Engineer: The target is P-Ser-HPr phosphatase from Lacticaseibacillus: MATVIWDFDGTLYDTYPGMIRALVATLTAHNLPAEPHELLLATKYDSMKRVLDDAASQHHLDRQQLQSEYNAHELVLNQDPMPYPGALAALSTVHVEGATNLLWTHRDQKAWRLLRQHQMSGLFAGGTTIDMHFKRKPDPESINYLLTKFGAKPETTLVVGDRQLDVAAGKAAGCHTLYIDVDGLHDAAAEFTAPTLTAALPTIRQFVADQN

The starting minibinder is: MSRREKLEEFLVQLVKAAIAALRNDDNEGDEDLADELEDALDDGEDRESIREFAEAIKELADEEGNEYLAEIHDIMVDILDELDEEEEEEEEES

Here is the predicted structure of the unmutated complex.
């Protein structure tokens, strides 16, 4: 029986535009350079944490204050992001075929709130959020937790994400990997790749079917 | 729970998702359709009625460029088609 482990930001939900706007607002308030595409690349290639760490270190800003300012902007600027096209279809296909969807996110409980708001939370058997304090991607700790808790085997599990770190974590756990490259970055070596969730539907459908 | 029961439960969840999406937009036409869908859930409407609602959802989705509503429509139709296929198979077996 198949299991599909889903990253949230940039994979299921179109949250990066709001996150980047929040980052721009934060850096601009300190008179720092804030080119949106460069920030998108830095955030996706590395992490939001690294972007904020570097800004604080290089410009002698209080790191905790910078985080709090970003969080306040993100709360307002990214209040109600929508799912990507194909998210509901992919989750539905897995669910209807008797396979398991699991959420795998560094976001807090807002991820579950958004999924409930769009009537998608019932398509999941469970998941992880940042408040569970697992090691950061690409460490596979959080994936291994999900595999154990839900009795899933790595060889019948597909990890879906939009960053190199997602793919690396999936591979480290011995899972199959699907890279959704919505921004055209072309920089992850996953077993499967697609430019959108909609384009990935045949791959997901076939993966689930093969494990029956 | 049987596959038919899973599909029927999921169809109900899709109608609820459509209602939530329609009410998220302060659009009068969207609110009217949301009210009709909610009444249909309360009344236990048959599959033919639900297909008509799916068509109405698609018309609004196309007019508004709402890809989420369009996706809900597409999945509703797939589920309804599958339910019809299962009903035909059960009738042939009996």
């Amino acid at each position: 029986m198949a299991t599909v482990i889903w990253d949230f930001d940039g994979t299921l939900y179109d949250t990066y535009p709001g996150m980047i706007r929040a980052l721009v607002a934060t850096l601009t308030a300190h008179n720092l350079p804030a080119e949106p595409h460069e920030l998108l690349l830095a955030t996706k290639y590395d992490s939001m944490k690294r972007v904020l760490d570097d800004a604080a270190s290089q410009h002698h800003l209080d790191r905790q204050q910078l985080q709090s300012e970003y969080n306040a902007h993100e709360l307002v600027l990214n209040q109600d992001p929508m799912p990507y096209p194909g998210a509901l279809a992919a989750l539905s296909t897995v669910h209807v075929e008797g396979a398991t969807n699991l959420l795998w996110t560094h976001r807090d409980q807002k991820a579950w709130r958004l999924l409930r708001q769009h009537q998608m939370s019932g398509l999941f058997a469970g998941g992880t959020t940042i408040d569970m304090h697992f090691k950061r991607k690409p460490d596979p700790e959080s994936i291994n937790y999900l595999l154990t808790k839900f009795g899933a085997k790595p060889e019948t599990t597909l990890v879906v994400g939009d960053r190199q770190l997602d793919v690396a974590a999936g591979k480290a756990a011995g899972c199959h990997t699907l890279y959704i490259d919505v921004d055209g970055l072309h920089d992850a070596a996953a077993e499967f790749t697609a430019p959108t969730l909609t384009a990935a539907l045949p791959t997901i459908r076939q993966f689930v079917a093969d494990q029956n | 729970m049987s596959r038919r029961e899973k599909l029927e439960e999921f169809l109900v969840q899709l109608v609820k998702a459509a209602i939530a999406a329609l009410r998220n937009d302060d659009n009068e036409g969207d609110e009217d359709l949301a009210d009709e869908l909610e009444d249909a859930l309360d009344d236990g409407e048959d599959r033919e009625s639900i297909r008509e609602f799916a068509e109405a959802i698609k018309e609004l989705a196309d007019e508004e460029g709402n890809e989420y509503l369009a996706e809900i429509h597409d999945i509703m139709v797939d589920i309804l088609d599958e339910l019809d296929e299962e009903e035909e198979e059960e009738e042939e077996e009996s």

Analyst: All structures and binding effects discussed here are computed, not measured.

Engineer: What does Glu71→Phe do in the binder's fourth helix?

Analyst: It is predicted to bind worse. Glu71 hydrogen-bonds to the backbone of target Gly86, Leu88 and Ala89. Phenylalanine's ring cannot make those bonds, which may explain why the variant has no reliable placement. Glu71 stays.

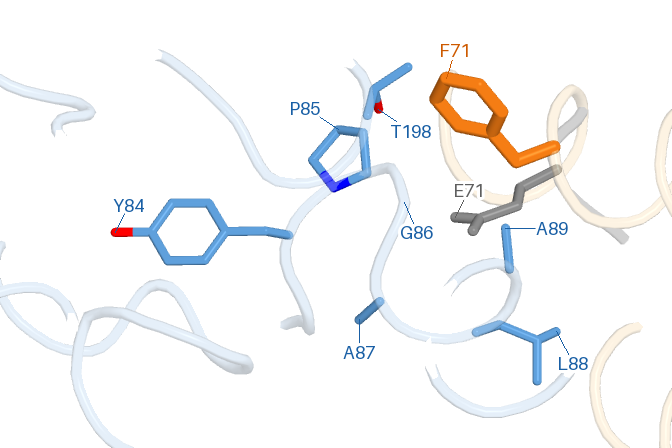
Glu71→Phe near target Gly86, Leu88 and Ala89, with the old side chain gray, the new one orange and target residues blue. These views use one predicted model apiece and draw its polar contacts as dashes; the description keeps to bonds found in a majority of the models.

Engineer: And Phe10→Thr, in the first helix?

Analyst: This is expected to be a stronger binder, and it becomes the baseline. Phe10 lies against target Ser92, Val96 and Leu123, while threonine keeps only Val96. Binder Arg3 also loses its hydrogen bond to the Val96 backbone, and binder Glu71 stops resting on target Leu88. These losses don't explain the gain, though a smaller side chain might let the helix settle more comfortably.

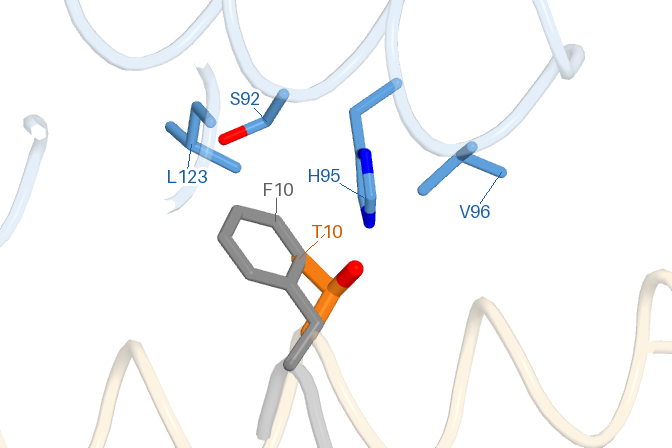
Phe10→Thr beside target Ser92, His95, Val96 and Leu123.

Engineer: What about Ala20→Leu, farther along that helix?

Analyst: The variant is predicted to bind more weakly, so alanine stays. Ala20 grazes target Gln117 and Gln119, and leucine presses against Gln119. A large hydrophobic group may be a poor match for these polar neighbors.

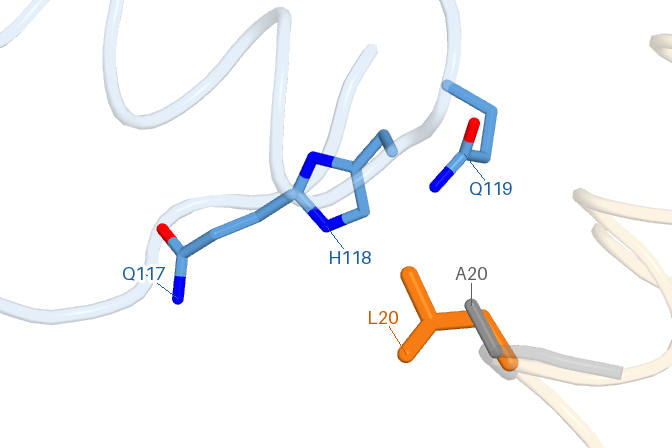
Ala20→Leu beside target Gln117, His118 and Gln119.

Engineer: How does Ala17→Met/Glu67→Gln fare, with substitutions in the first and fourth helices?

Analyst: It is expected to be a weaker binder and is dropped. Ala17 touches target Gln119, and methionine adds Leu88 and Met120. Gln67 sits more firmly against target Pro85 than the glutamate does. The added contact brings no benefit, and neither substitution can be blamed alone.

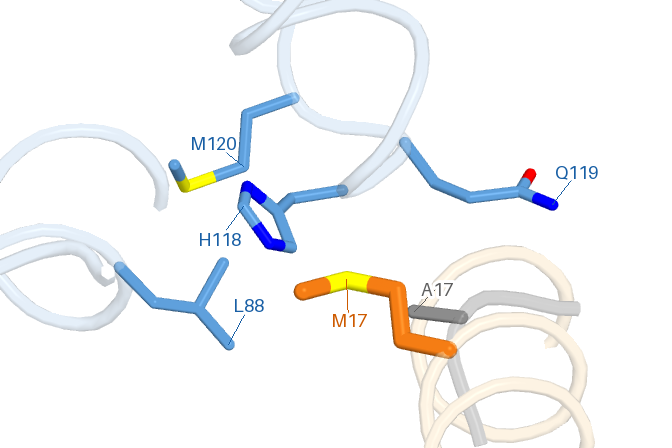
Ala17→Met among target Leu88, Gln119 and Met120.

Engineer: What about Ala17→Leu by itself?

Analyst: That is predicted to bind far worse. Alanine fits against target Gln119, but with leucine the binder has no dependable position. The space may be too tight for it, and the baseline stands.

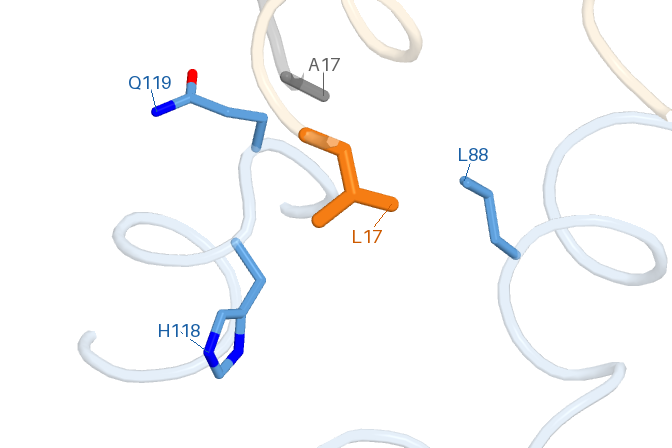
Ala17→Leu near target Leu88, His118 and Gln119.

Engineer: What happens with Lys6→Phe/Leu14→Phe, both in the first helix?

Analyst: The pair is predicted to bind much more weakly and is set aside. Lys6 lies along target Val96 and Gly98, and Leu14 against target Leu88. With both rings present, the binding arrangement becomes uncertain. Crowding is plausible, but either substitution could be responsible.

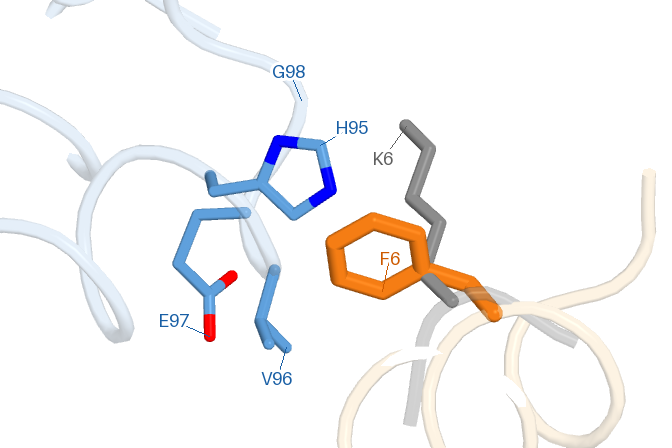
Lys6→Phe, laid onto the baseline's pose, near target Val96 and Gly98.

Engineer: And Leu14→Val/Ala17→Val?

Analyst: This is expected to be a much stronger binder, and both valines enter the baseline. Val14 only brushes target Leu88 and Ser92, while Val17 keeps Gln119 and reaches the hydrophobic Leu88 and Met120. Nearby, binder Glu9 gains contact with target His95, and binder Thr10 meets Ser92 and hydrogen-bonds to His95. Shrinking one side chain while enlarging the other may seat the helix better, though their contributions can't be separated.

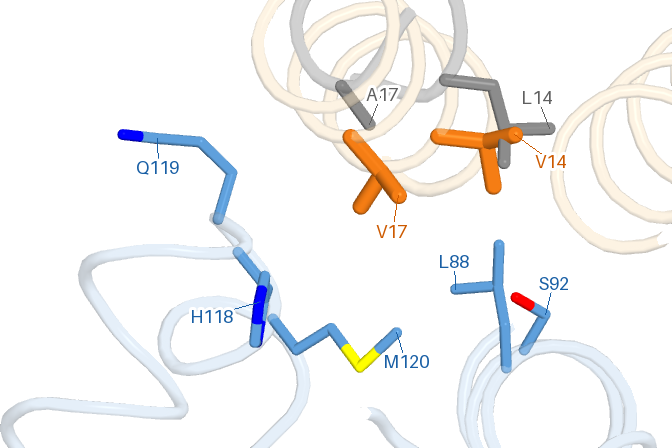
Leu14→Val/Ala17→Val facing target Leu88, Ser92, Gln119 and Met120.

Engineer: What does Glu71→Arg do?

Analyst: It is predicted to bind far worse, so glutamate remains. In this baseline, Glu71 rests on target Pro85 and hydrogen-bonds to the Gly86 backbone. Arginine leaves the complex poorly defined. It is longer, positive and unable to accept a hydrogen bond from a backbone NH, which is probably what this spot calls for.

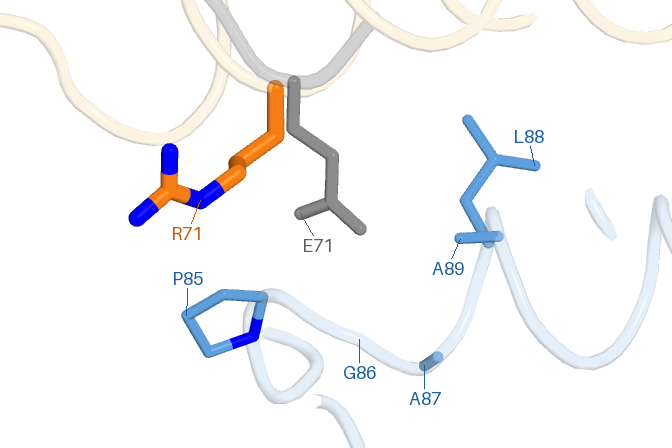
Glu71→Arg near target Pro85, Gly86 and Leu88.

Engineer: How about Lys16→His, in the first helix?

Analyst: It is predicted to bind about as well. Both side chains lie against target Gln119, suggesting that this contact needs no full positive charge. The baseline keeps lysine.

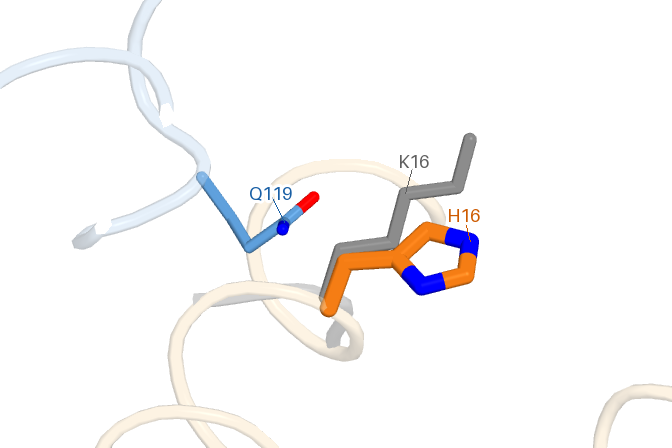
Lys16→His beside target Gln119.

Engineer: What comes of Asn24→Gln/Glu71→Leu, in a loop and the fourth helix?

Analyst: The result is expected to be a far weaker binder and is not kept. Position 24 skims target Met82 and His118 either way. Leu71 still touches target Pro85 but cannot bond to the Gly86 backbone, and binder Val17 and Tyr68 both lose target Met120. The missing hydrogen bond is the likelier cause, although this step doesn't isolate it.

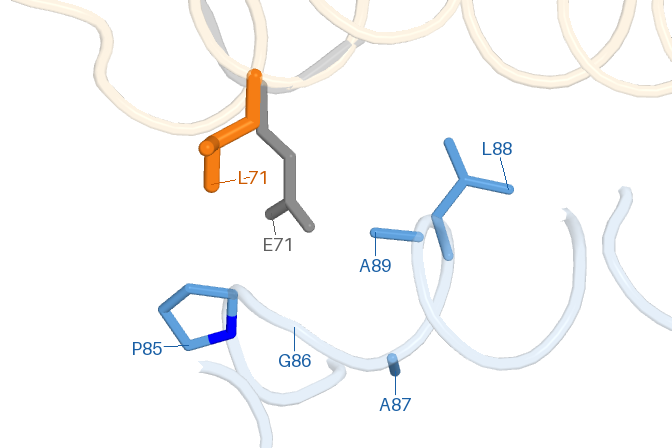
Glu71→Leu near target Pro85 and Gly86.

Engineer: And Lys6→Trp/Val17→Asn?

Analyst: They are predicted to bind much worse, leaving the baseline unchanged. Lys6 meets target Val96 and Gly98, and Val17 meets Leu88, Gln119 and Met120, but the variant can't be placed with confidence. Tryptophan's bulk, asparagine's polarity beside hydrophobic residues, or both could be the trouble.

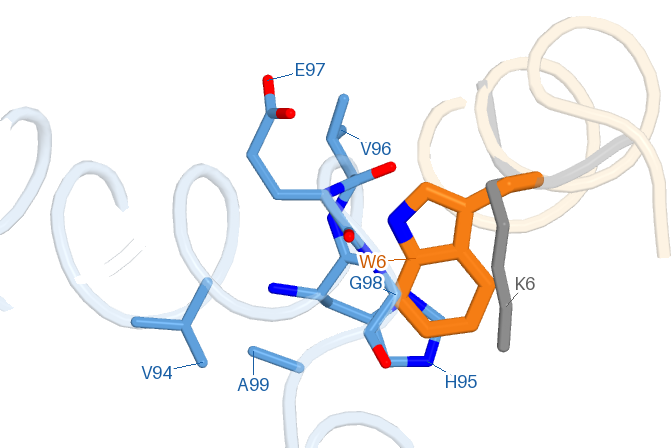
Lys6→Trp, laid onto the baseline's pose, near target His95, Val96 and Gly98.

Engineer: What about Leu60→Ile, in the third helix?

Analyst: Predicted binding is essentially unchanged. Neither of these similar side chains makes lasting contact with the target, and leucine stays.

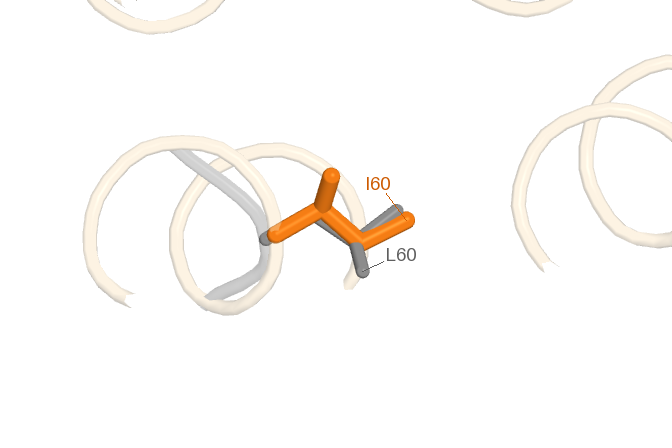
Leu60→Ile, with no target residue close enough to draw.

Engineer: How does Glu71→Phe do on the present baseline?

Analyst: It is predicted to bind far more weakly and is again discarded. Glutamate's hold on target Pro85 and Gly86 gives way to an uncertain arrangement. Every replacement tried here lacks a side-chain hydrogen-bond acceptor, which supports the importance of that backbone bond.

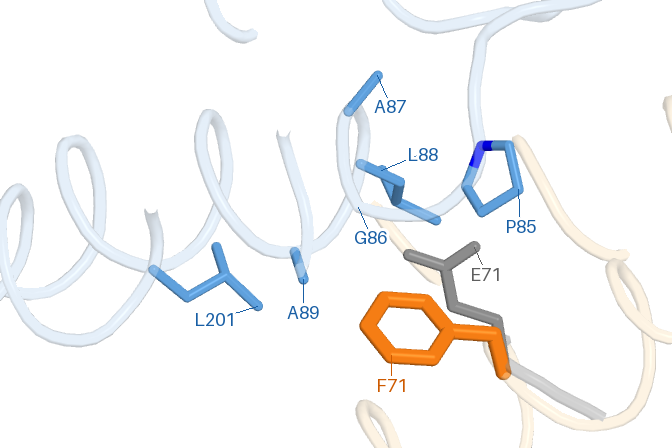
Glu71→Phe, laid onto the baseline's pose, near target Pro85, Gly86 and Leu88.

Engineer: And Val17→Leu?

Analyst: It is expected to be a much weaker binder, so valine stays. Val17 nestles among target Leu88, Gln119 and Met120, whereas leucine again yields no trustworthy placement. Both are hydrophobic, so size and shape probably matter, even with the smaller valine at binder position 14.

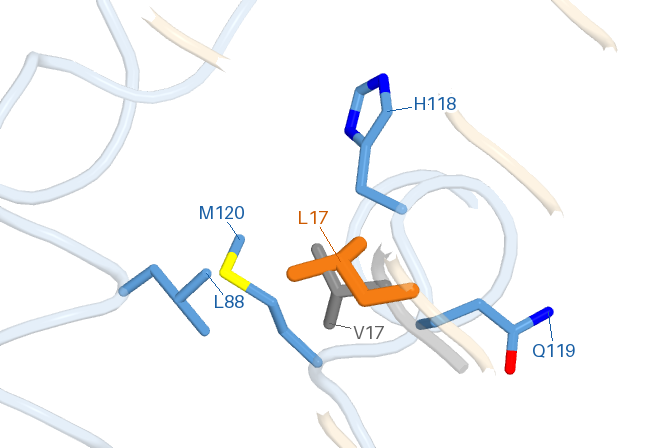
Val17→Leu among target Leu88, Gln119 and Met120.

Engineer: What does Glu9→Gly do in the first helix?

Analyst: The variant is predicted to bind about the same. Most of the contact with target His95 disappears, while binder Thr10 gains a hydrogen bond to the target's Val96 backbone. The two may offset each other, or Glu9 may contribute little. Glutamate is retained.

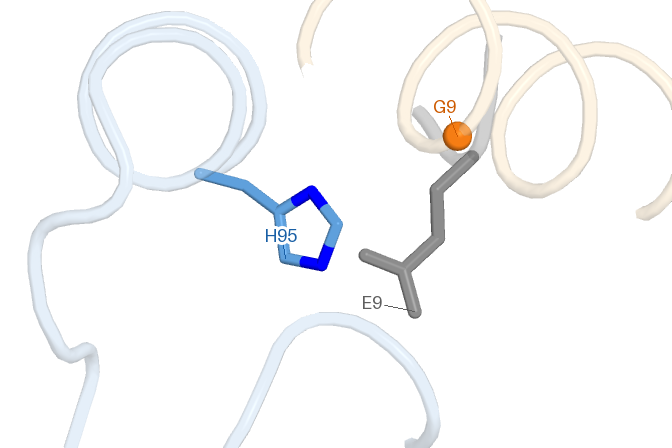
Glu9→Gly beside target His95.

Engineer: How about Asn24→Ser?

Analyst: It is expected to be a comparable binder. Asparagine only grazes target Met82 and His118, and the shorter serine makes no persistent contact, so little seems to be at stake. Asn24 stays.

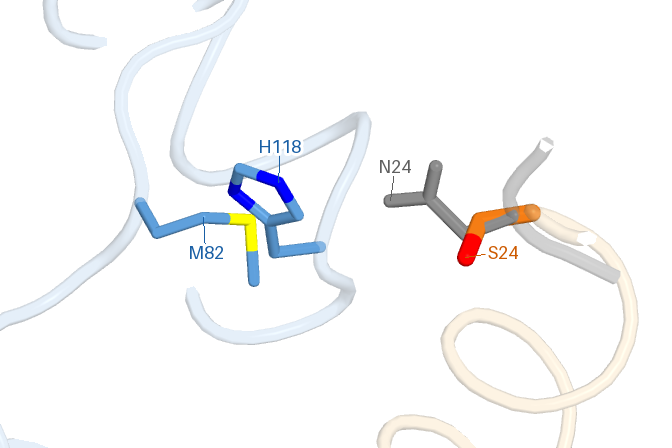
Asn24→Ser near target Met82 and His118.

Engineer: And Leu7→Tyr, in the first helix?

Analyst: It is predicted to bind about as tightly. Both residues lean on target Val96, so there seems to be room for a ring but no reward for it. Leucine stays.

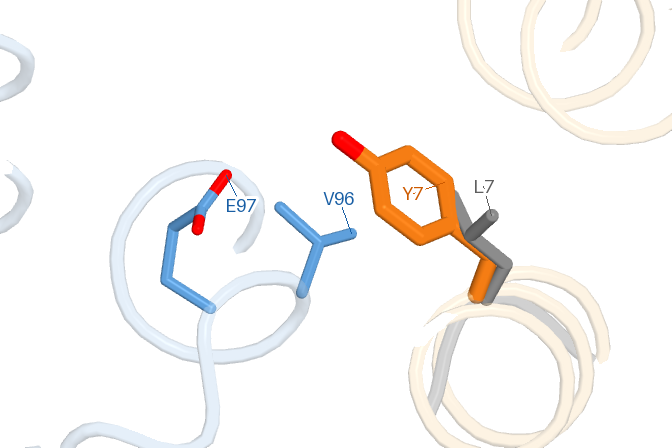
Leu7→Tyr beside target Val96 and Glu97.

Engineer: Which design is best overall?

Analyst: The one carrying Phe10→Thr/Leu14→Val/Ala17→Val. It is predicted to bind far better than the start, with a confidently modelled interface. Its sequence is: MSRREKLEETLVQVVKVAIAALRNDDNEGDEDLADELEDALDDGEDRESIREFAEAIKELADEEGNEYLAEIHDIMVDILDELDEEEEEEEEES

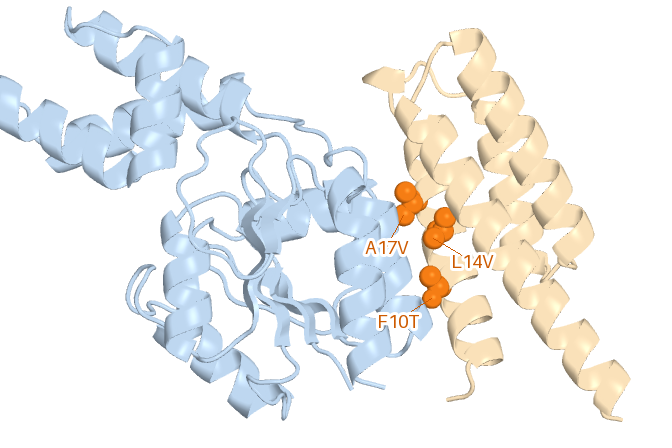
The whole final complex, with the target pale blue, the binder pale orange and the side chains that differ from the start as orange spheres.

Engineer: So what does this target want from a binder?

Analyst: The predictions favor compact side chains along the middle of the binder's first helix: Thr10 against target Ser92 and Val96 with a hydrogen bond to His95, Val14 paired with Val17 by target Leu88 and Met120, and Ala20 against target His118 and Gln119. Binder Arg3 adds a salt bridge to target Glu97, Lys6 and Leu7 flank target Val96, and Gln13 meets target Gly122 and Leu123.

In the fourth helix, they favor glutamate at 71, hydrogen-bonded to the target's Gly86 backbone. Binder Tyr68 covers target Met82, Pro83 and Met120, and Ile75 covers Leu88 and Ala89, although neither is varied here. Binder positions 7, 9, 16, 24 and 60 tolerate the single substitutions tried.

The predictions argue against leucine at 17 or 20 and against giving up Glu71. Aromatic rings at 6 and 14 are also suspect, though they appear only in paired substitutions. On this surface, a good fit seems to matter more than extra hydrophobic bulk.